# Side-chain swaps in a minibinder for RNA polymerase subunit sigma-24

The target was RNA polymerase subunit sigma-24 from an unclassified member of the Acidobacteriota, and the sequence used may represent one domain of it. Sigma subunits direct bacterial RNA polymerase to promoters.

Target sequence: MEFEAIARQYSGMLYRHIHRMVGNREDAQDILQDVLLLIFRKLHTFRGDASMKTWVFRIASNRAIDFIRQSRRRPTEALDEKLATKESPLAFTQRQAEIDALGHALDQLPAEQRQVVILKEIDGLTFREISEITQIPENTAKTRMYTSLRKLRDILADNPDPETPDKQEMQK

The site was mostly helical. It took in target residues between Phe3 and Arg41, further helices between Arg95 and Leu156, and a loop from Asn159 to Glu163. The binder was a 67-residue protein with two main helices.

Starting binder sequence: MKPEEDMTKEEKAQLAVRRFNKKLFAEYKEKYIRDGKEAFQDVALSANSGSAYRLARRIRNGELEEE

Structure prediction before any mutation:
């Protein structure tokens, strides 16, 4: 249970979670620094009653929530336009446009709703793990997630589907 | 910079974490530069893009499970 081993194992996952929450690389890196400090200071109190994963995610996600609530945030960054793969430029552009649309939709959610969606659907945690992280009942976390998905649907409905180029008619 | 003997416990903890975090990010950056990649942050975000894309497609298709 050494700090360096835990930090190497989880820092990437924690950074990705924080970045999806706050939408800015510099803020996410600053928050990760604070999170690593908290882990370092509190590691001696960890008894193994919960998984190490949920324990570190609780620290990271709660710090990101505090950041979102406290002050003005930098705008959500545009995605890097550099091609990361060998797929065709058109397919890459359509995928990136859809990812960008989701990012902007997430930014419109209250922080607590955004948190549950990201923990569940992007970070791949179970509702039990989310309940441990957020300290809300498991059924409440489920309800919050589905309410949030309906909000995201409404937001995305105002944004044309980049993969369905101008379908004239579904019926006729 | 203060001598470490004059630092509070909190100052020592902050210094230790700052040194480790700097080392960690430098190590990740070196690893990805060696493979021809640009930065750790861009690769980490790219690894999450598949989940975000699949979520967006689920939402647009109305695949919202309810209790």
């Amino acid at each position: 249970m050494e700090f360096e081993a835990i930090a190497r194992q989880y820092s990437g996952m924690l950074y990705r979670h924080i970045h999806r929450m706050v939408g800015n690389r510099e803020d996410a890196q600053d928050i990760l620094q604070d999170v690593l400090l908290l882990i370092f200071r509190k590691l001696h109190t960890f008894r193994g009653d919960a998984s190490m994963k949920t324990w570190v995610f609780r620290i990271a996600s709660n710090r990101a929530i505090d950041f979102i609530r406290q002050s003005r945030r930098r705008p959500t960054e545009a995605l890097d336009e550099k091609l990361a793969t060998k797929e065709s430029p058109l397919a890459f552009t359509q995928r990136q446009a859809e990812i960008d649309a989701l990012g902007h939709a997430l930014d419109q959610l209250p922080a607590e709703q955004r948190q549950v969606v990201i923990l569940k659907e992007i970070d791949g945690l179970t509702f039990r793990e989310i309940s441990e992280i957020t300290q809300i009942p498991e059924n409440t976390a489920k309800t919050r997630m589905y309410t949030s998905l309906r909000k995201l649907r409404d937001i995305l409905a105002d944004n044309p589907d980049p993969e369905t180029p101008d379908k004239q008619e579904m019926q006729k | 910079m203060k001598p470490e003997e004059d630092m509070t416990k909190e100052e020592k903890a902050q210094l230790a974490v700052r040194r480790f975090n700097k080392k960690l990010f430098a190590e990740y950056k070196e690893k990805y530069i060696r493979d021809g990649k640009e930065a750790f942050q861009d690769v980490a975000l790219s690894a999450n893009s598949g989940s975000a894309y699949r979520l967006a497609r689920r939402i647009r298709n109305g695949e919202l499970e309810e209790e």

All structures and binding outcomes here were predicted by computer, and none was measured. Each variant was made from the best design so far, called the parent, and compared with it. The starting design, the first parent, could not be placed on the target with confidence.

## Y28F and L55I

Set against the parent, the variant carrying Y28F and L55I was predicted to bind less well. Binder Tyr28, in the first helix, lost its hydroxyl, while Leu55, in the second, became a β-branched isomer less suited to helices. Neither design had a reliable position on the target, so no contact explained the decline. Both swaps were dropped.

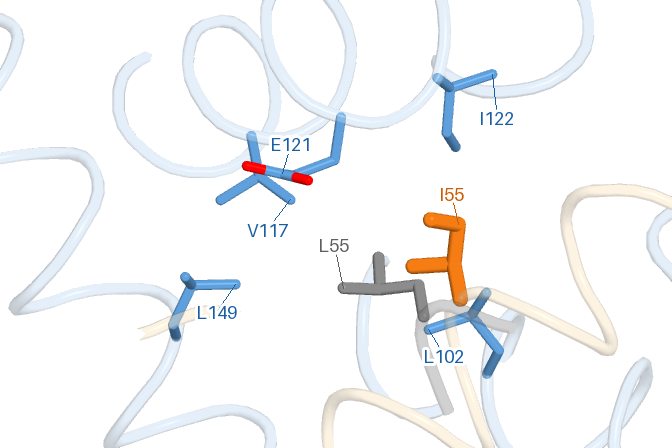
L55I near target Leu102, Val117, Glu121, Ile122 and Leu149, with the old side chain gray, the new one orange and target residues blue. Only one of the repeated predictions is pictured each time, with dashes for its possible hydrogen bonds; the description keeps to bonds found in a majority of the models.

## I59W

I59W came out behind the parent in predicted binding. It replaced a compact aliphatic side chain in the binder's second helix with a broad indole ring. The extra bulk may have been hard to accommodate, but the placement was too uncertain to show a clash. Ile59 stayed.

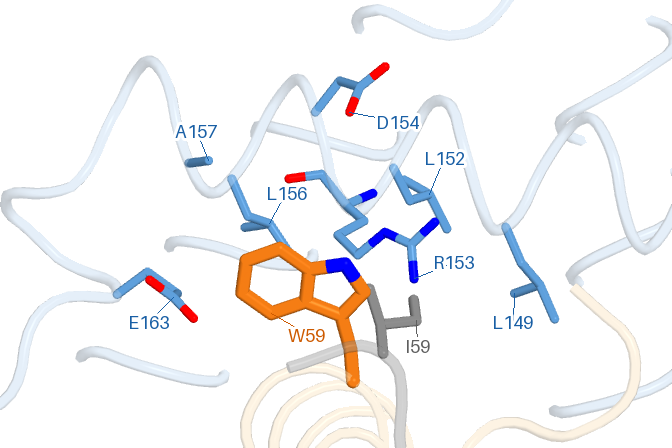
I59W near target Leu149, Leu152, Arg153 and Leu156.

## A56K

For modelled binding to the target, A56K was detrimental. A methyl group in the binder's second helix gave way to a long, positively charged chain. Such a swap is costly wherever a helix must lie close against a partner, although no trustworthy complex was available to confirm that here. Ala56 was retained.

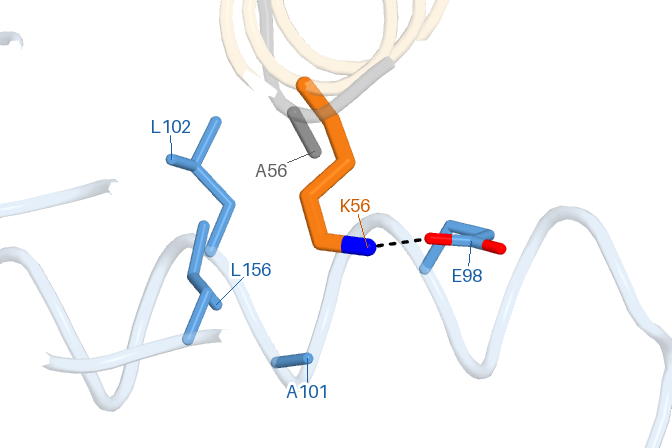
A56K near target Glu98, Ala101, Leu102 and Leu156.

## Y53M

Y53M was predicted to reduce affinity. Methionine kept this second-helix position of the binder hydrophobic, but offered neither the flat ring nor the hydroxyl of tyrosine. With the docking still unresolved, it was unclear which feature mattered. The parent was unchanged.

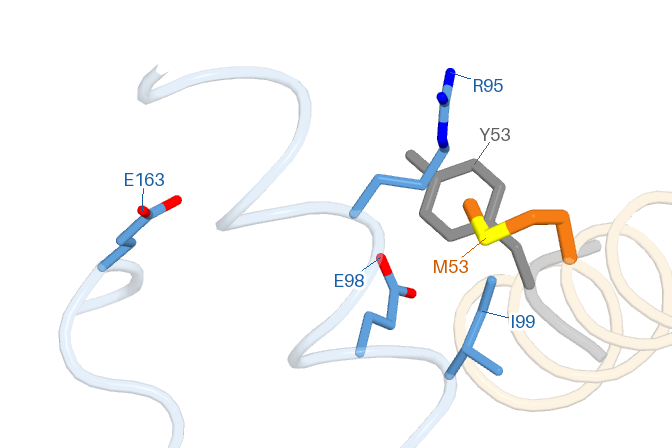
Y53M near target Arg95, Glu98, Ile99 and Glu163.

## N21D and L64W

Applied together, N21D and L64W yielded a binder computed to be about equivalent to the parent. One added a negative charge to the binder's first helix, and the other put a large ring in its C-terminal loop. A tie between two designs that could not be reliably placed said little about either position, and neither swap was kept.

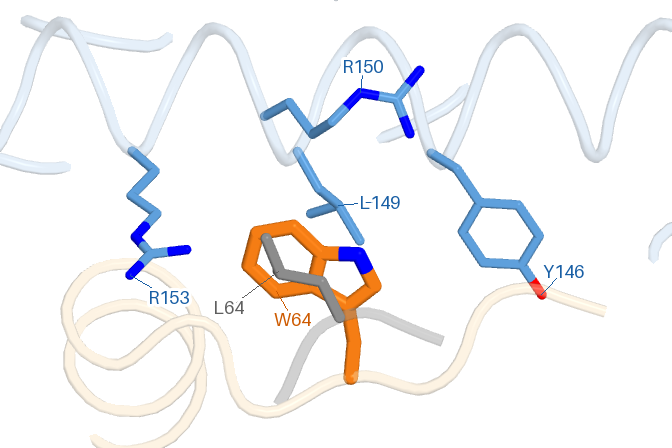
L64W near target Tyr146, Leu149, Arg150 and Arg153.

## F20Y and N48L

The pairing of F20Y with N48L probably impaired binding, according to the prediction. Binder Phe20, in the first helix, gained a hydroxyl, while Asn48, in the second, traded its hydrogen-bonding amide for a hydrocarbon of similar size. No dependable interface emerged to separate their effects, and both were discarded.

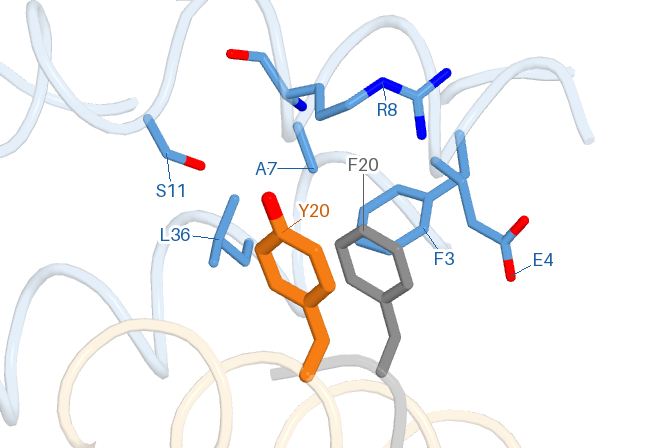
F20Y near target Phe3, Glu4, Ala7, Arg8, Ser11 and Leu36.

## N48Y and Y53N

The N48Y and Y53N variant was found inferior to the parent in modelled binding. In effect, an amide and an aromatic ring exchanged places along the binder's second helix. The placement remained uncertain, and since changing Tyr53 alone had already been unfavorable, the result was no independent verdict on Asn48. The parent stood.

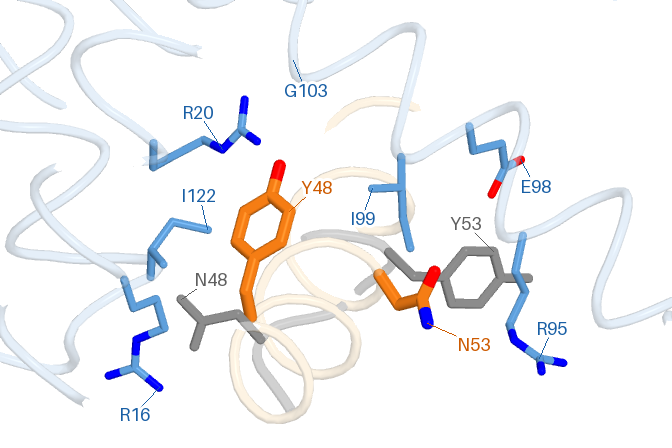
N48Y and Y53N near target Arg16, Arg20, Arg95, Glu98, Ile99 and Ile122.

## F40G

F40G came out roughly level with the parent in predicted binding. It removed the whole side chain from binder Phe40 in the second helix, and the resulting glycine made no consistent contact with the target. Because the parent had no settled position, the tie did not show that the ring was dispensable. Phe40 was kept.

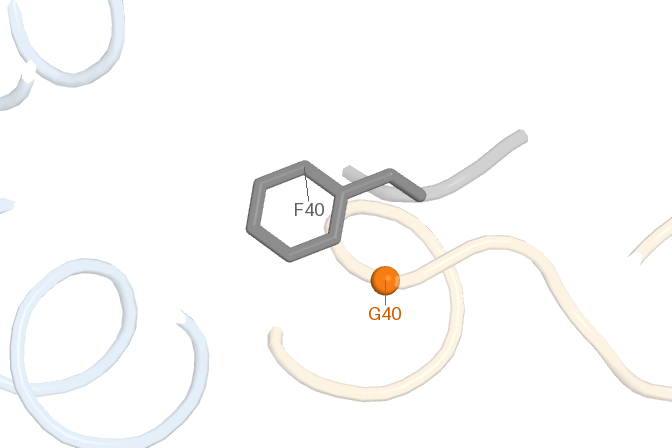
F40G, with the old binder laid onto the new pose and no target residue close enough to be drawn.

## L55F and L64A

For predicted binding, the combination of L55F and L64A was about neutral. Whereas the parent's contacts were undefined, the new Phe55 in the binder's second helix nestled among target Leu102, Val117, Glu121, Leu149 and Leu152. Ala64, in the terminal loop, rested against Leu149. This largely nonpolar patch suited hydrophobic side chains, but the contacts brought no clear gain, and the swaps were not carried forward.

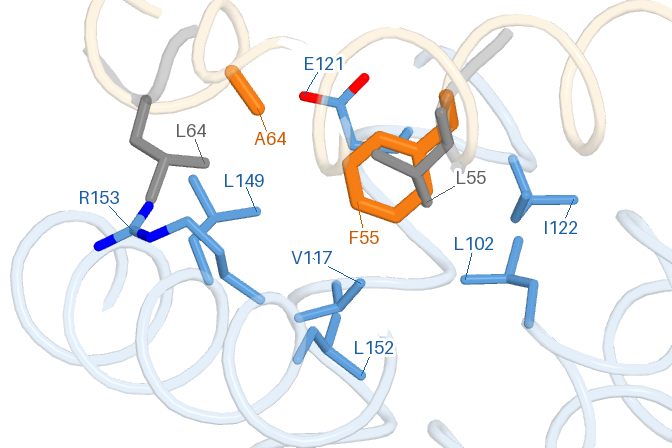
L55F and L64A near target Leu102, Val117, Glu121, Ile122, Leu149, Leu152 and Arg153.

## S46Q

S46Q was predicted to enhance affinity greatly. Yet the new glutamine, in the binder's second helix, formed no persistent contact with the target, so direct interactions did not explain the gain. Glutamine favors helices more than serine does, and it may have steadied the helix that presented other side chains. This variant became the parent.

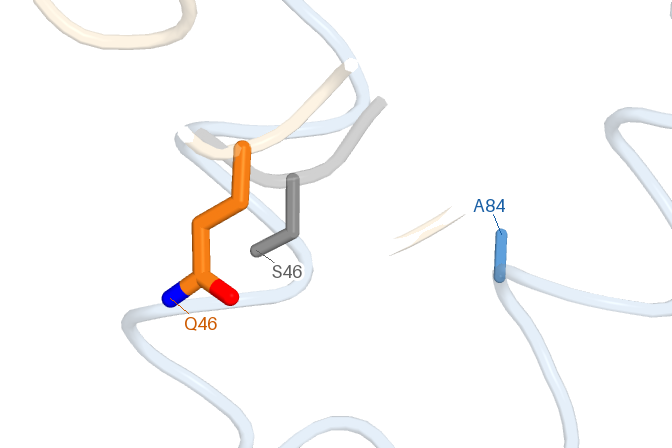
S46Q with target Ala84.

## N21D

N21D, applied alone to the new parent, yielded a far looser binder in the model. Binder Asn21, in the first helix, had formed a hydrogen bond with target Gln33, and aspartate did so too.

The differences lay elsewhere. Binder Lys37, Phe40 and Ala44 lost their packing against target Gln29, Leu32 and Gly12, respectively, while binder Phe20 reached target Glu4 and binder Ser51 reached target Ile122. The added charge may have shifted how the helices sat, a cost that the earlier, poorly placed parent could have masked. Asn21 was retained.

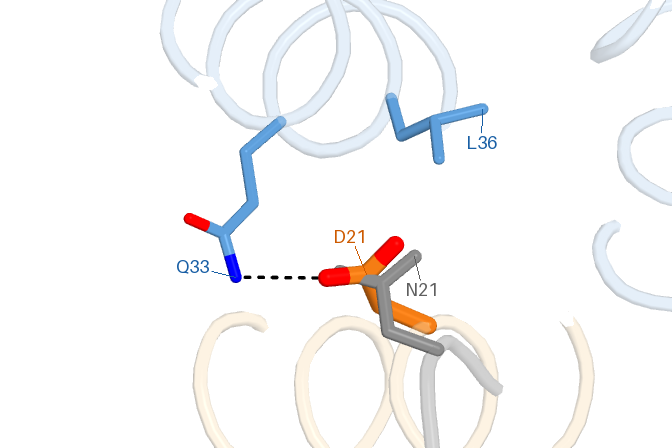
N21D near target Gln33 and Leu36.

## K23R and L64W

K23R with L64W was predicted to impair binding severely. In the parent, Lys23 of the binder's first helix only grazed target Arg8, whereas Leu64 in the loop lay against target Leu149, Arg150 and Arg153. The variant could no longer be placed with confidence.

Arginine preserved the charge at position 23, so an oversized tryptophan was a plausible cause. However, the swaps were not separated, and L64W had appeared in a tie on the starting design. Both were rejected.

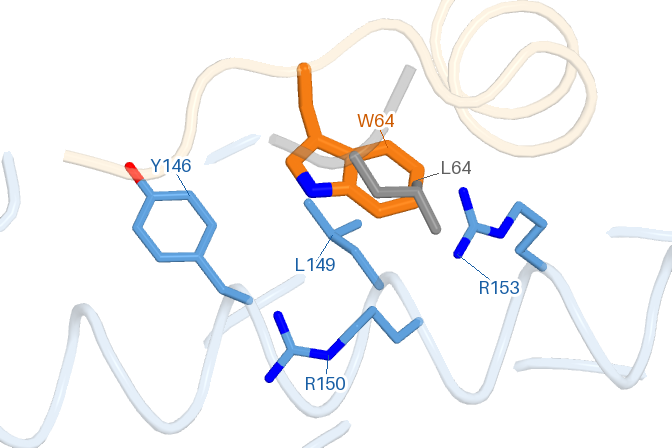
L64W near target Tyr146, Leu149, Arg150 and Arg153.

## F25Y and S49E

Compared with the parent, the F25Y and S49E variant showed superior predicted binding. Phe25, in the binder's first helix, had merely brushed target Gln29, while tyrosine, with its added hydroxyl, formed a hydrogen bond to it. Ser49, in the second helix, had only marginal contact with target Arg20, Arg95 and Ile99, while the longer glutamate packed against Ile99. Its charge might have suited the nearby arginines, but no salt bridge appeared.

Binder Leu45 also gained contact with target Arg25, and binder Ala47 with target Arg16, suggesting a closer fit of the second helix. Neither swap could be credited alone, and both passed into the new parent.

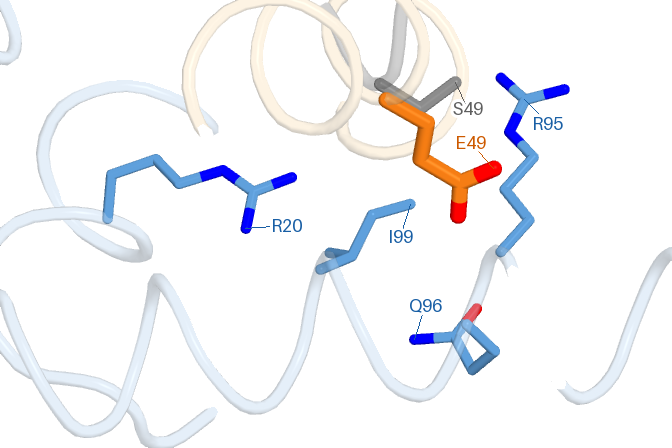
S49E near target Arg20, Arg95, Gln96 and Ile99.

## A13Y and R60K

A13Y with R60K came out far behind the parent in computed binding. Ala13, in the binder's first helix, had sat against target Phe40. Arg60, in the second, had packed against target Glu98, Leu156 and Asp161, formed a salt bridge with Glu98, and hydrogen-bonded to the backbone of Leu156 and Asn159.

With both swaps, no reliable arrangement remained. Tyrosine may have crowded a space fitted to a methyl group, and lysine, though still positive, lacks the guanidinium group that lets arginine engage several acceptors at once. Either could have been responsible, and neither was kept.

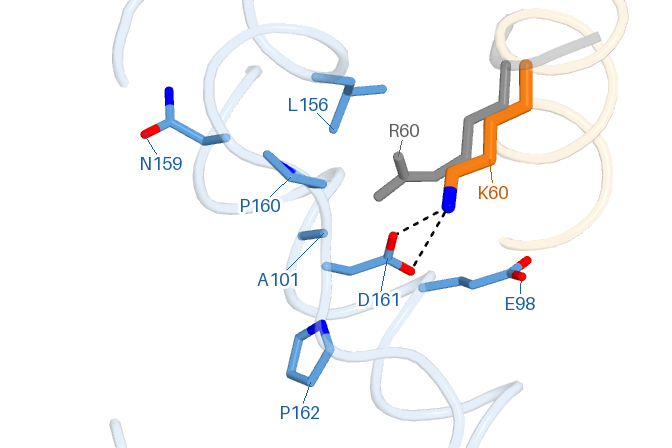
R60K near target Glu98, Leu156, Asn159 and Asp161.

## E66D

For modelled binding, E66D was essentially neutral. It shortened an acidic side chain in the binder's terminal loop by one methylene. Glutamate and aspartate both just skimmed target Tyr146, so there was apparently little to gain or lose. Glu66 stayed.

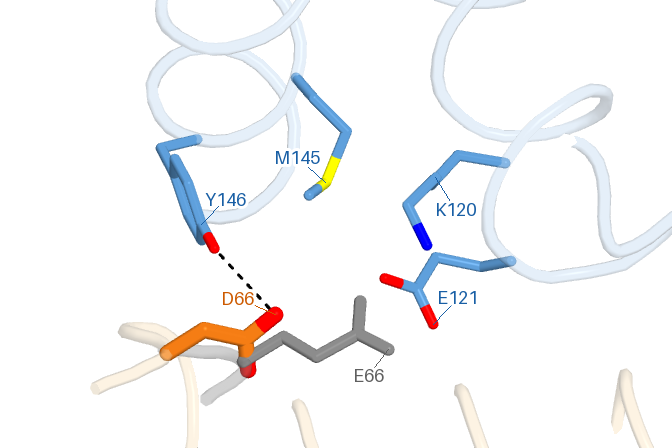
E66D near target Lys120, Glu121, Met145 and Tyr146.

## E65M

E65M was predicted to leave affinity about unchanged. Glu65, in the same binder loop, had only a glancing contact with target Tyr146, whereas methionine lay against target Arg150. A nonpolar chain can pack along an arginine, but such a contact at the edge of the interface may be worth little. The swap was not adopted.

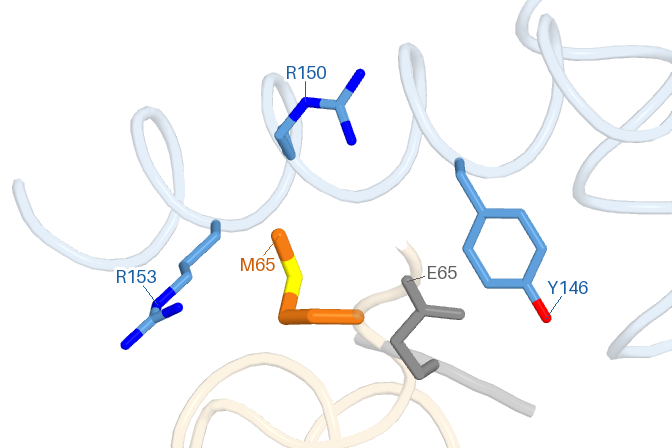
E65M near target Tyr146, Arg150 and Arg153.

## K23H

K23H yielded a binder whose predicted affinity roughly matched the parent's. In this parent, Lys23 of the first helix packed against target Glu4 and formed a salt bridge with it. Histidine made a hydrogen bond to the same glutamate, so one polar interaction seemed to stand in for another. Lys23 was retained.

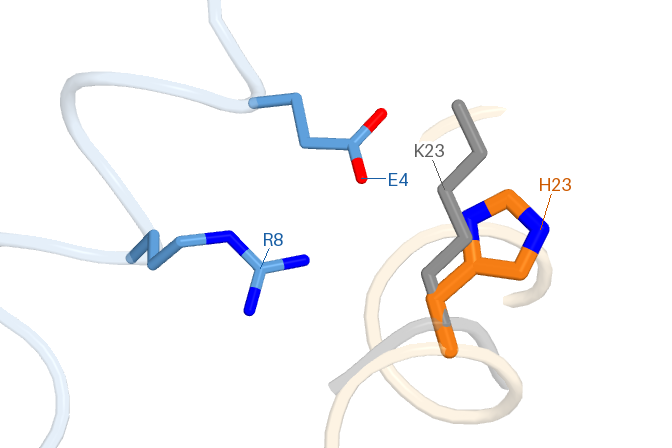
K23H near target Glu4 and Arg8.

## The resulting design

The best design carried F25Y, S46Q and S49E. It was predicted to bind far better than the starting design, and its interface was modelled with confidence.

Final binder sequence: MKPEEDMTKEEKAQLAVRRFNKKLYAEYKEKYIRDGKEAFQDVALQANEGSAYRLARRIRNGELEEE

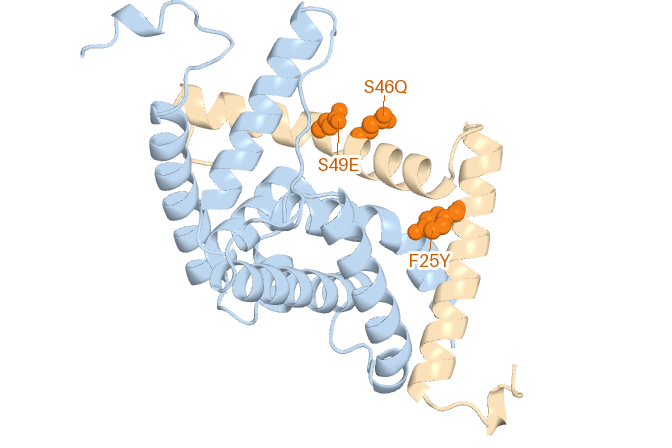
The whole final complex, with the target pale blue, the binder pale orange and the side chains that differ from the start as orange spheres.

## What the target wants from a binder

Along the binder's first helix, the predictions favored nonpolar packing bordered by polar contacts. Ala13, Ala16 and Val17 covered the target surface formed by Phe3, Leu36, Leu37 and Phe40, and binder Phe20 lay against target Ala7, Arg8, Ser11 and Leu36. Neutral hydrogen-bonding groups at positions 21 and 25 met target Gln33 and Gln29. Either lysine or histidine at 23 could engage target Glu4, and binder Glu27 paired with target Arg8.

In the second helix, binder Phe40, Ala44 and Leu45 packed around target Tyr15, and Asn48 hydrogen-bonded to target Arg20. Binder Glu49, Ala52 and Tyr53 gathered on target Ile99, with the small Ala56 against Glu98 and Leu102. Aliphatic side chains at 55, 59 and 64 covered the patch including target Leu102, Ile122, Leu149, Leu152 and Leu156. Binder Arg57, Arg58 and Arg60 complemented target Glu98, Glu121, Asp161 and Glu163. Glutamine was strongly favored over serine at 46, despite making no lasting contact.

The predictions disfavored aspartate at 21 and, on the poorly placed starting design, methionine at 53, lysine at 56 and tryptophan at 59. Large rings at 13 or 64 and lysine at 60 deserve caution, although each was tested only alongside another swap. The swaps tried at 65 and 66 offered no predicted gain.